Mutating a nanobody against an FMN reductase-like protein

A methionine in the target's last helix sits beside a strand of valines and alanines, and together they offer a largely nonpolar site. The target is an NADPH-dependent FMN reductase-like domain-containing protein from Bacteroidota, possibly just one domain of it, and the binder is a 117-residue nanobody. All structures and binding outcomes here are computed predictions, not measurements.

The target sequence is: MKLLVSGSPHLESSNSRFLAAIGQLSGTGEYLPATYLAELPVFQPALDHAPWPANVLRWREDVASAEAIFICTPAYLHNIPGVLKNALDWLASSGEMSGKSVVAMTLTPNAPRGEKAMQSLLWSLSALDARVVAAAPFYRDDVRTDSESQFTNPATAEMLQALLEMLP

The starting nanobody is: QVQLVESGGGLVQAGDSLRLSCAASGRTDTIQLMGWFRQAPGKERERVASIGWNGDWRDYADSVKGRFTISRDNAKRTLYLQMNTLKPEDTAVYYCAALGTFFKLYWGQGTQVTVSS

Structure prediction before any mutation:
Amino acid sequence: MKLLVSGSPHLESSNSRFLAAIGQLSGTGEYLPATYLAELPVFQPALDHAPWPANVLRWREDVASAEAIFICTPAYLHNIPGVLKNALDWLASSGEMSGKSVVAMTLTPNAPRGEKAMQSLLWSLSALDARVVAAAPFYRDDVRTDSESQFTNPATAEMLQALLEMLP
Amino acid sequence: QVQLVESGGGLVQAGDSLRLSCAASGRTDTIQLMGWFRQAPGKERERVASIGWNGDWRDYADSVKGRFTISRDNAKRTLYLQMNTLKPEDTAVYYCAALGTFFKLYWGQGTQVTVSS
């Protein structure tokens, strides 16, 4: 089971479509989208005790059970969106990300946008003791899909297929 | 540009050992991870082993666990596959692969390993 995490608060975003296309390209693994990050309560240390909110427990369980995690995020104010940062904050005390294989990606309109958001994401993943196996920026034109949800840039599909083959 | 050159393949008997090498040249500073793949006649290419850039993690296909060891010498820019207790099922062309920045994939030309019973 591989977990697909969009940093966009919108369920039908470019990030969600990109991740869905990656999952479809695999053809072999089970992929689970995390469609509920915007519903997580704002992290507060005072709330980080039993009984936890049900959606926090779901998020932790999905991360714990994932063999690998694919994160694709836009850049908001040169940083990762608040919903993504909040989801990561909920993992700090419980450790589900520790040793987890993570592919970190940004999706922004054009280069070189997203560089600082990637840096921020990688700092948070490092603090969570994640194993970032690969990281790359993507731009809107690189990830366009046709009416069949296939990448129109065959180089993009080839690169992602190769990444999928090299992951544990 | 990254170039990968495999060596060390050959014909051996079941139970023997071989060590494959993959020399990397060019922009090797852009490599994020490397691996060994193999393709037997009439079969799809399969991953054998993967290793992170600095050797901080390794993973193996179930069929080779305990028998094969992937390693990397950063000073020599060389990837290794130590193959012990070889079986006829290990007969294949073995390919070195590297994933660079922007997920660019580089392949070597392959080296033949033949294990006779």

Numbering runs sequentially along each chain, without an antibody scheme. Every mutation is in the nanobody, whose three binding loops are CDR1, CDR2 and CDR3. Each design is built on, and compared with, the best design so far.

Gly35 in CDR1 just grazes the target's Met166. Can you tell whether Gly35 to Tyr improves or worsens predicted binding? It worsens it greatly. No reliable bound arrangement emerges. Glycine has no side chain, so a tyrosine ring probably crowds the space that Met166 occupies.

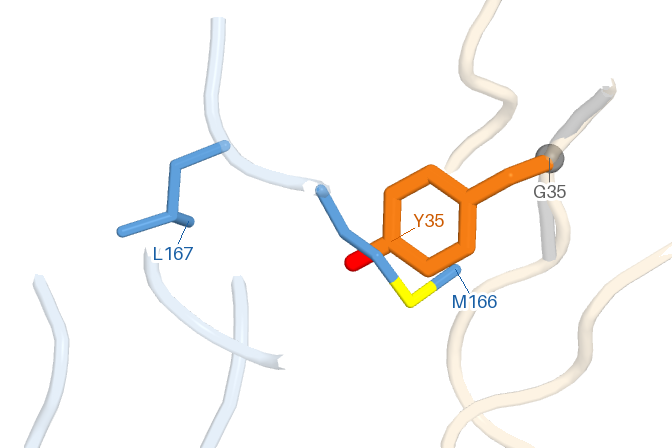
Gly35 to Tyr is overlaid on the earlier pose near target Met166 and Leu167, with the old residue gray, the new one orange and the target blue. Dashes in these pictures mark polar contacts in a single prediction; the text counts only contacts that most of the models share.

In CDR3, Phe102 rests on the target's Pro137, while Phe103 nestles among its Val103, Met105, Ala134, Ala135, Ala136, Phe138, Leu160 and Leu163. Is predicted binding preserved, improved or reduced following Phe102 to Tyr plus Phe103 to Leu? Reduced. The complex cannot be modeled with confidence. Leucine may fill that broad pocket less fully than a ring does, though this design cannot separate the two mutations.

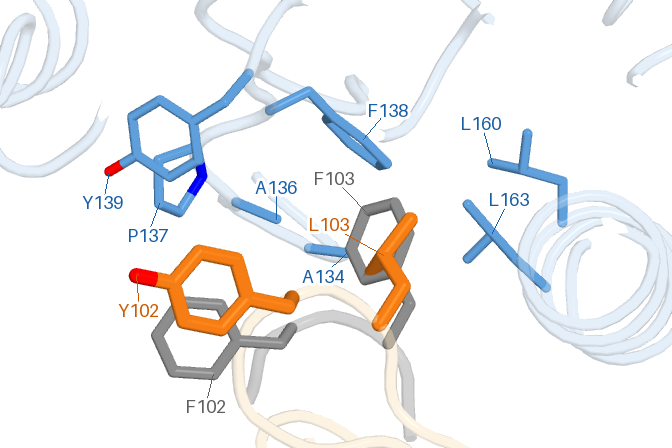
Phe102 to Tyr and Phe103 to Leu appear with target Ala134, Ala136, Pro137, Phe138 and Leu163.

Ala98 in CDR3 has no lasting target contact, and Phe102 lies against Pro137. If a design with Ala98 to Arg and Phe102 to His were built, would it be expected to outbind the best design so far? Probably not; they would be about even. Arg98 brushes the target's Met166, and His102 holds no steady contact. The nanobody's Trp53 gains packing on target Leu122 and Val132 and a backbone hydrogen bond with Val133, while Phe103 loses Ala134, Leu160 and Leu163. Gains and losses may cancel, and neither mutation is kept.

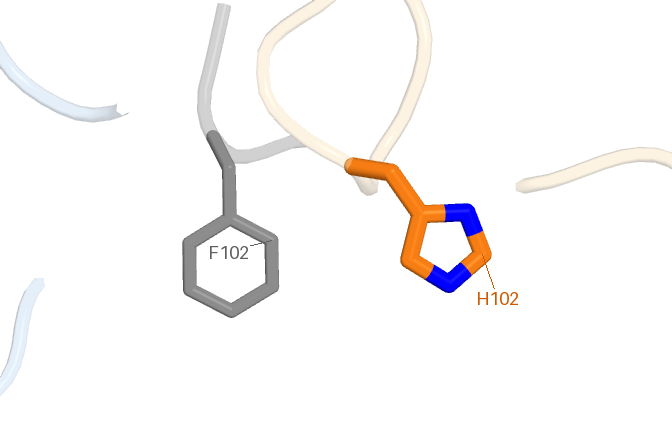
Phe102 to His is shown with the old binder overlaid on the new pose and no target residue near enough to draw.

Ser50 in CDR2 hydrogen-bonds to the backbone of the target's Met166. Does Ser50 to Asp improve or worsen predicted binding? It worsens it sharply, leaving no dependable pose. A serine hydroxyl can donate a hydrogen bond to a backbone carbonyl. Aspartate normally cannot, and it probably forces extra bulk and charge into a tight spot.

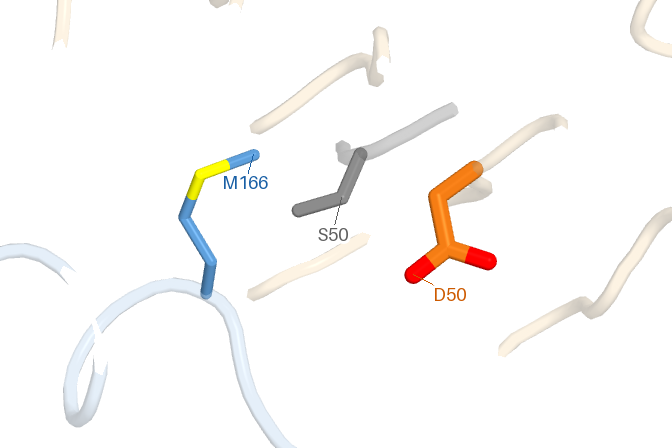
Ser50 to Asp is shown beside target Met166.

Leu33 in CDR1 presses against the target's Met166. Is predicted binding preserved, improved or reduced following Leu33 to Phe? Greatly reduced. The nanobody's placement becomes uncertain. Both side chains are hydrophobic, so the likely problem is shape: a wide, rigid ring may not fit where leucine does.

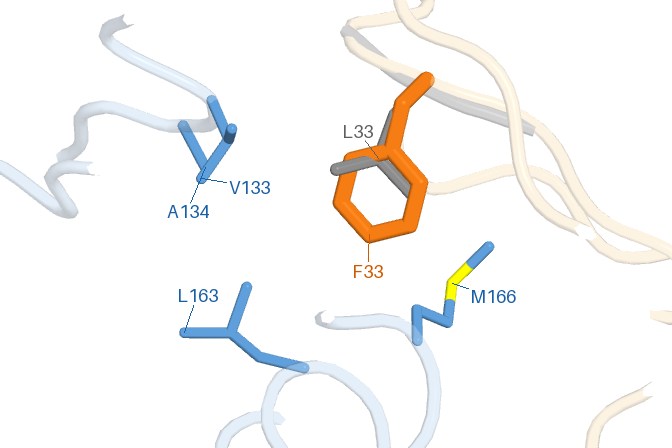
Leu33 to Phe is overlaid on the earlier pose near target Val133, Ala134, Leu163 and Met166.

Leu99 in CDR3 lightly touches the target's Ala134, Leu163 and Met166. Would a design with Leu99 to Arg be expected to bind better than the best design so far? Probably not; it would fall far short. No convincing complex is found. Arginine likely brings a long, charged side chain among nonpolar residues that cannot offset its loss of water.

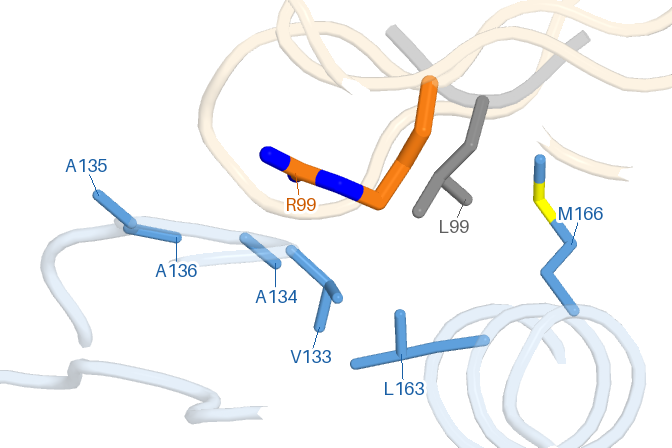
Leu99 to Arg is shown near target Val133, Ala134, Ala135, Ala136, Leu163 and Met166.

Gly35 still makes only glancing contact with the target's Met166. Can you tell whether Gly35 to Trp helps or harms predicted binding? It harms it severely, and no trustworthy pose results. Tryptophan and tyrosine fare alike, which suggests there is no room for a large ring here. Small replacements remain untested.

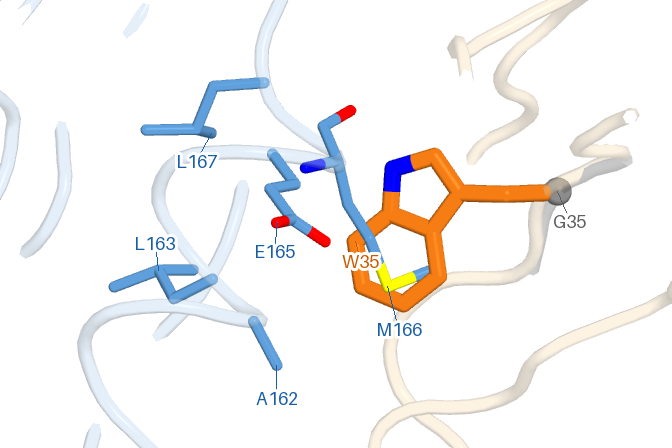
Gly35 to Trp is overlaid on the earlier pose near target Ala162, Leu163, Glu165, Met166 and Leu167.

Phe103 in CDR3 fills the pocket between the target's strands and helix, lined by residues including Met105, Phe138 and Leu163. Is predicted binding preserved, improved or reduced following Phe103 to Asn alone? Reduced. The bound position is no longer well defined. A small, polar amide probably leaves this oily pocket underfilled, as leucine may have done earlier.

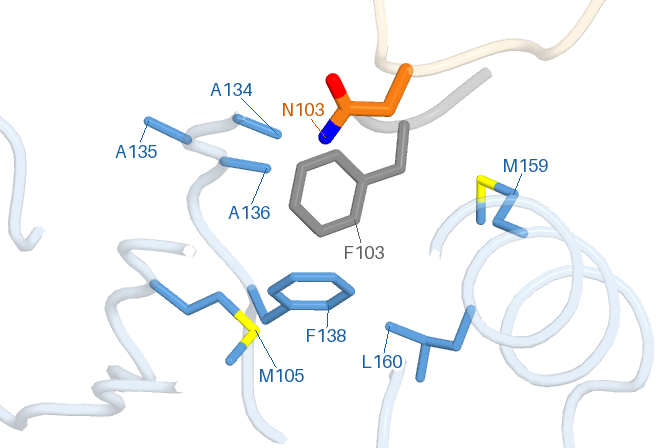
Phe103 to Asn is overlaid on the earlier pose near target Met105, Ala134, Ala136, Phe138 and Leu160.

Its neighbor Phe102 leans only on the target's Pro137. If Phe102 to Trp were built, would it be expected to beat the best design so far at binding? Probably not; the two would be roughly level. Trp102 rests on the same proline and gains no other partner, suggesting a tolerant position at the rim. The starting nanobody remains the reference.

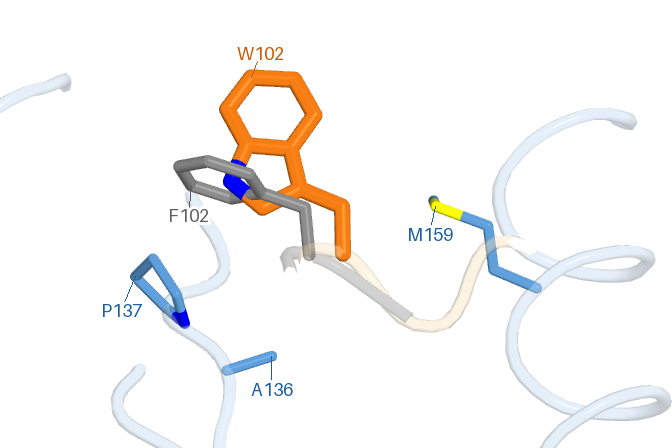
Phe102 to Trp is shown with target Ala136, Pro137 and Met159.

Trp57 in CDR2 lies across the target's Arg131 and Val133. Does Trp57 to Gln improve or worsen predicted binding? It worsens it greatly, with no credible docked arrangement. An aromatic face can cover both valine and the flat end of arginine, and flexible, polar glutamine is probably a poor substitute.

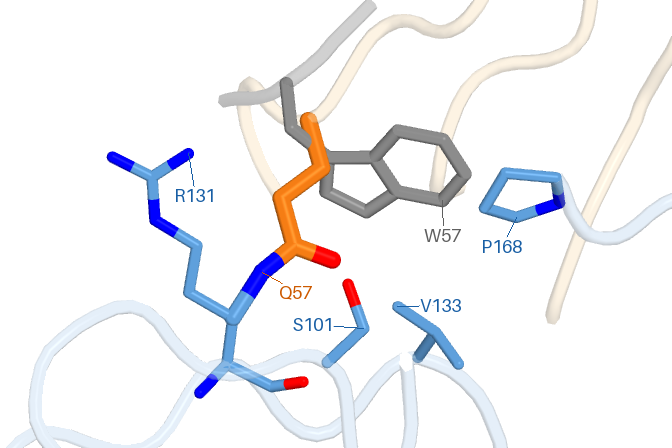
Trp57 to Gln is shown near target Ser101, Arg131, Val133 and Pro168.

Thr101 in CDR3 makes no consistent contact with the target. Is predicted binding preserved, improved or reduced following Thr101 to Ser? Improved. Ser101 has no steady partner either, so the contacts do not explain the gain. Removing a methyl group might let the loop settle more easily. Ser101 is carried forward.

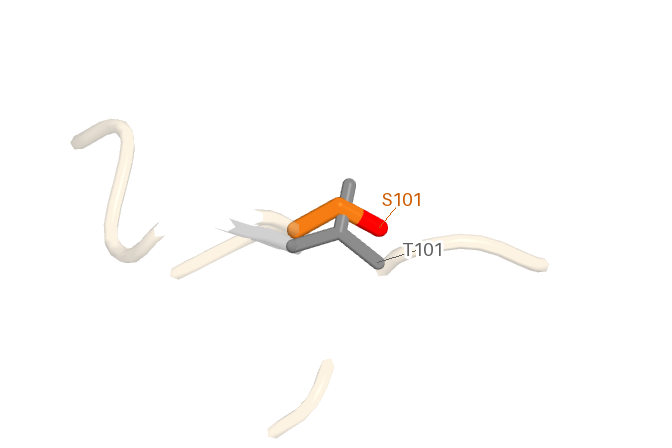
Thr101 to Ser is shown with no target residue near enough to draw.

Ser50 hydrogen-bonds to the backbone of the target's Met166, and Leu99 now packs against that same residue. Would a design with Ser50 to Asn and Leu99 to Phe be expected to outbind the best design so far? Probably not; it would trail far behind. The model finds no secure pose. Both replacements add bulk around Met166 and may crowd it, but either or both could be responsible.

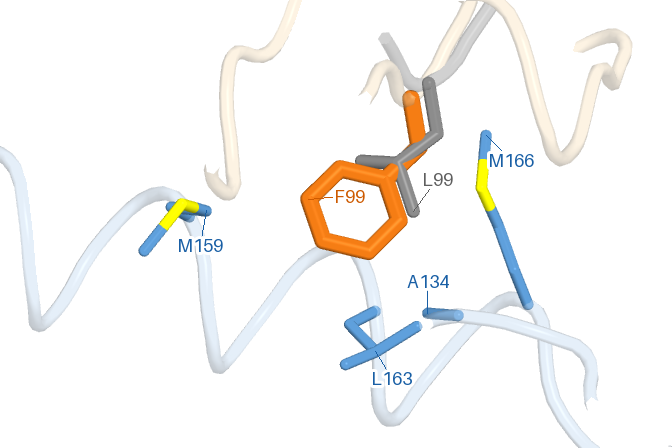
Leu99 to Phe is shown near target Ala134, Met159, Leu163 and Met166.

Gln32 in CDR1 touches the target's Ala134 and hydrogen-bonds to the backbone of Ala135. Can you tell whether Gln32 to Ile improves or worsens predicted binding? It worsens it markedly, and the complex loses any reliable geometry. Isoleucine's side chain cannot form hydrogen bonds, so it probably suits the polar backbone of this strand poorly, despite the nonpolar side chains nearby.

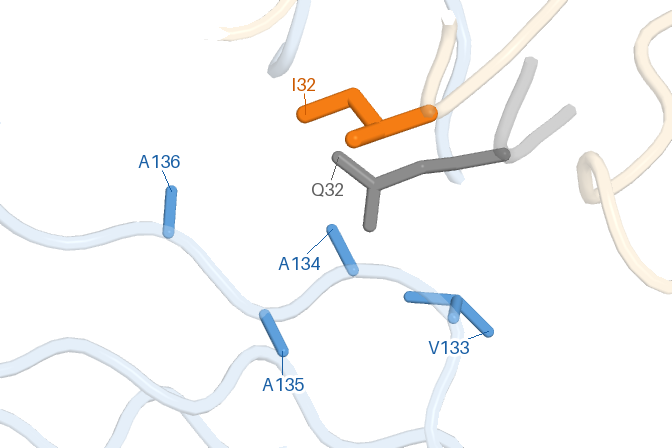
Gln32 to Ile is shown beside target Val133, Ala134, Ala135 and Ala136.

In the best design so far, Trp57 contacts the target's Arg131, Val133 and Pro168. Is predicted binding preserved, improved or reduced following Trp57 to Phe? Improved. Phe57 keeps Arg131 and Val133 and trades Pro168 for Leu167. Elsewhere, Leu99 gains target Ala162, and Phe103 loses target Val103. Taken with the glutamine result, this suggests that an aromatic ring suits the spot and a smaller one seats better. Phe57 is kept alongside Ser101.

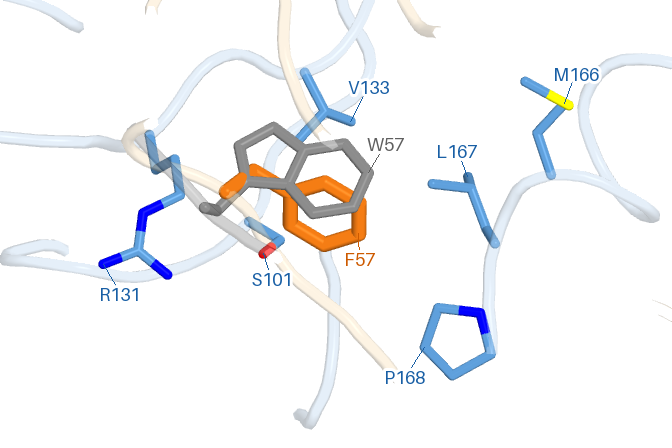
Trp57 to Phe is shown with target Arg131, Val133, Met166, Leu167 and Pro168.

Leu99 now lies against the target's Ala162 and Leu163, while its CDR3 neighbor Gly100 has no stable contact. If a design with Leu99 to Ile and Gly100 to Asp were built, would it be expected to beat the best design so far at binding? Most likely, yes, and by a wide margin. Ile99 keeps both partners and adds Met166, while Asp100 skims Val133 and Ala134. The nanobody's Gln32 gives up Ala134 and its hydrogen bond to Ala135 but gains Val133. Leu33 gains target Leu167, and framework Arg47 packs on target Glu165 as Arg45 loses its salt bridge there. Isoleucine may fit the helix more snugly, and aspartate may restrain the loop, but neither can be credited alone. Both are kept.

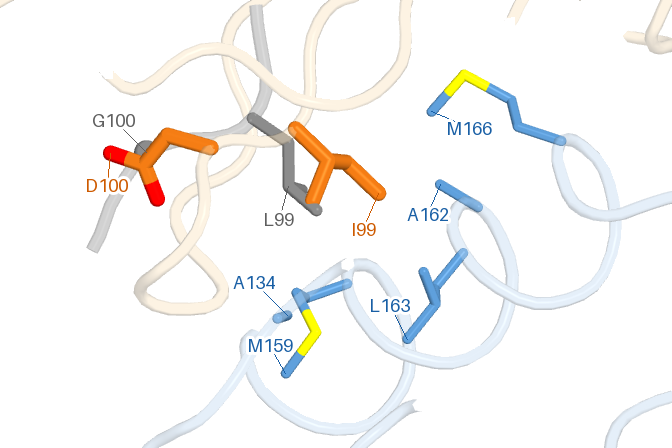
Leu99 to Ile and Gly100 to Asp appear with target Ala134, Met159, Ala162, Leu163 and Met166.

The best design overall combines Trp57 to Phe, Leu99 to Ile, Gly100 to Asp and Thr101 to Ser. It is predicted to bind far better than the start, with a confidently modeled interface.

Its sequence is: QVQLVESGGGLVQAGDSLRLSCAASGRTDTIQLMGWFRQAPGKERERVASIGWNGDFRDYADSVKGRFTISRDNAKRTLYLQMNTLKPEDTAVYYCAAIDSFFKLYWGQGTQVTVSS

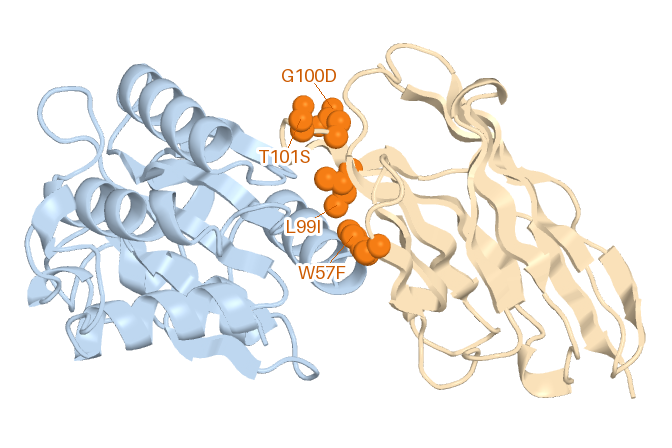
The final complex shows the target in pale blue, the nanobody in pale orange and the changed side chains as orange spheres.

The predictions favor a close, mostly nonpolar fit around the target's Met166, supplied by the nanobody's Leu33, Phe37 and Ile99, with little Ser50 bonding to its backbone and Gly35 leaving room. They favor Phe103 in the pocket by target Met105, Phe138 and Leu163, and a compact aromatic at position 57, which in the final model rests on target Leu167 and Pro168. Leu105 covers more of the target's helix.

Polar contacts border this core in the final model. Gln32 hydrogen-bonds to target Arg131, and Asp56 forms a salt bridge with it. Ser101 pairs backbone to backbone with target Ala135, while Arg47 and Trp107 hydrogen-bond to target Glu165 and Glu158, respectively. Position 102 appears tolerant of different rings.

The predictions disfavor large rings at nanobody positions 33 and 35, charge at 50 or 99, small or flexible polar replacements for the rings at 57 and 103, and a nonpolar replacement for Gln32. Around Met166, they favor a matching shape over added bulk.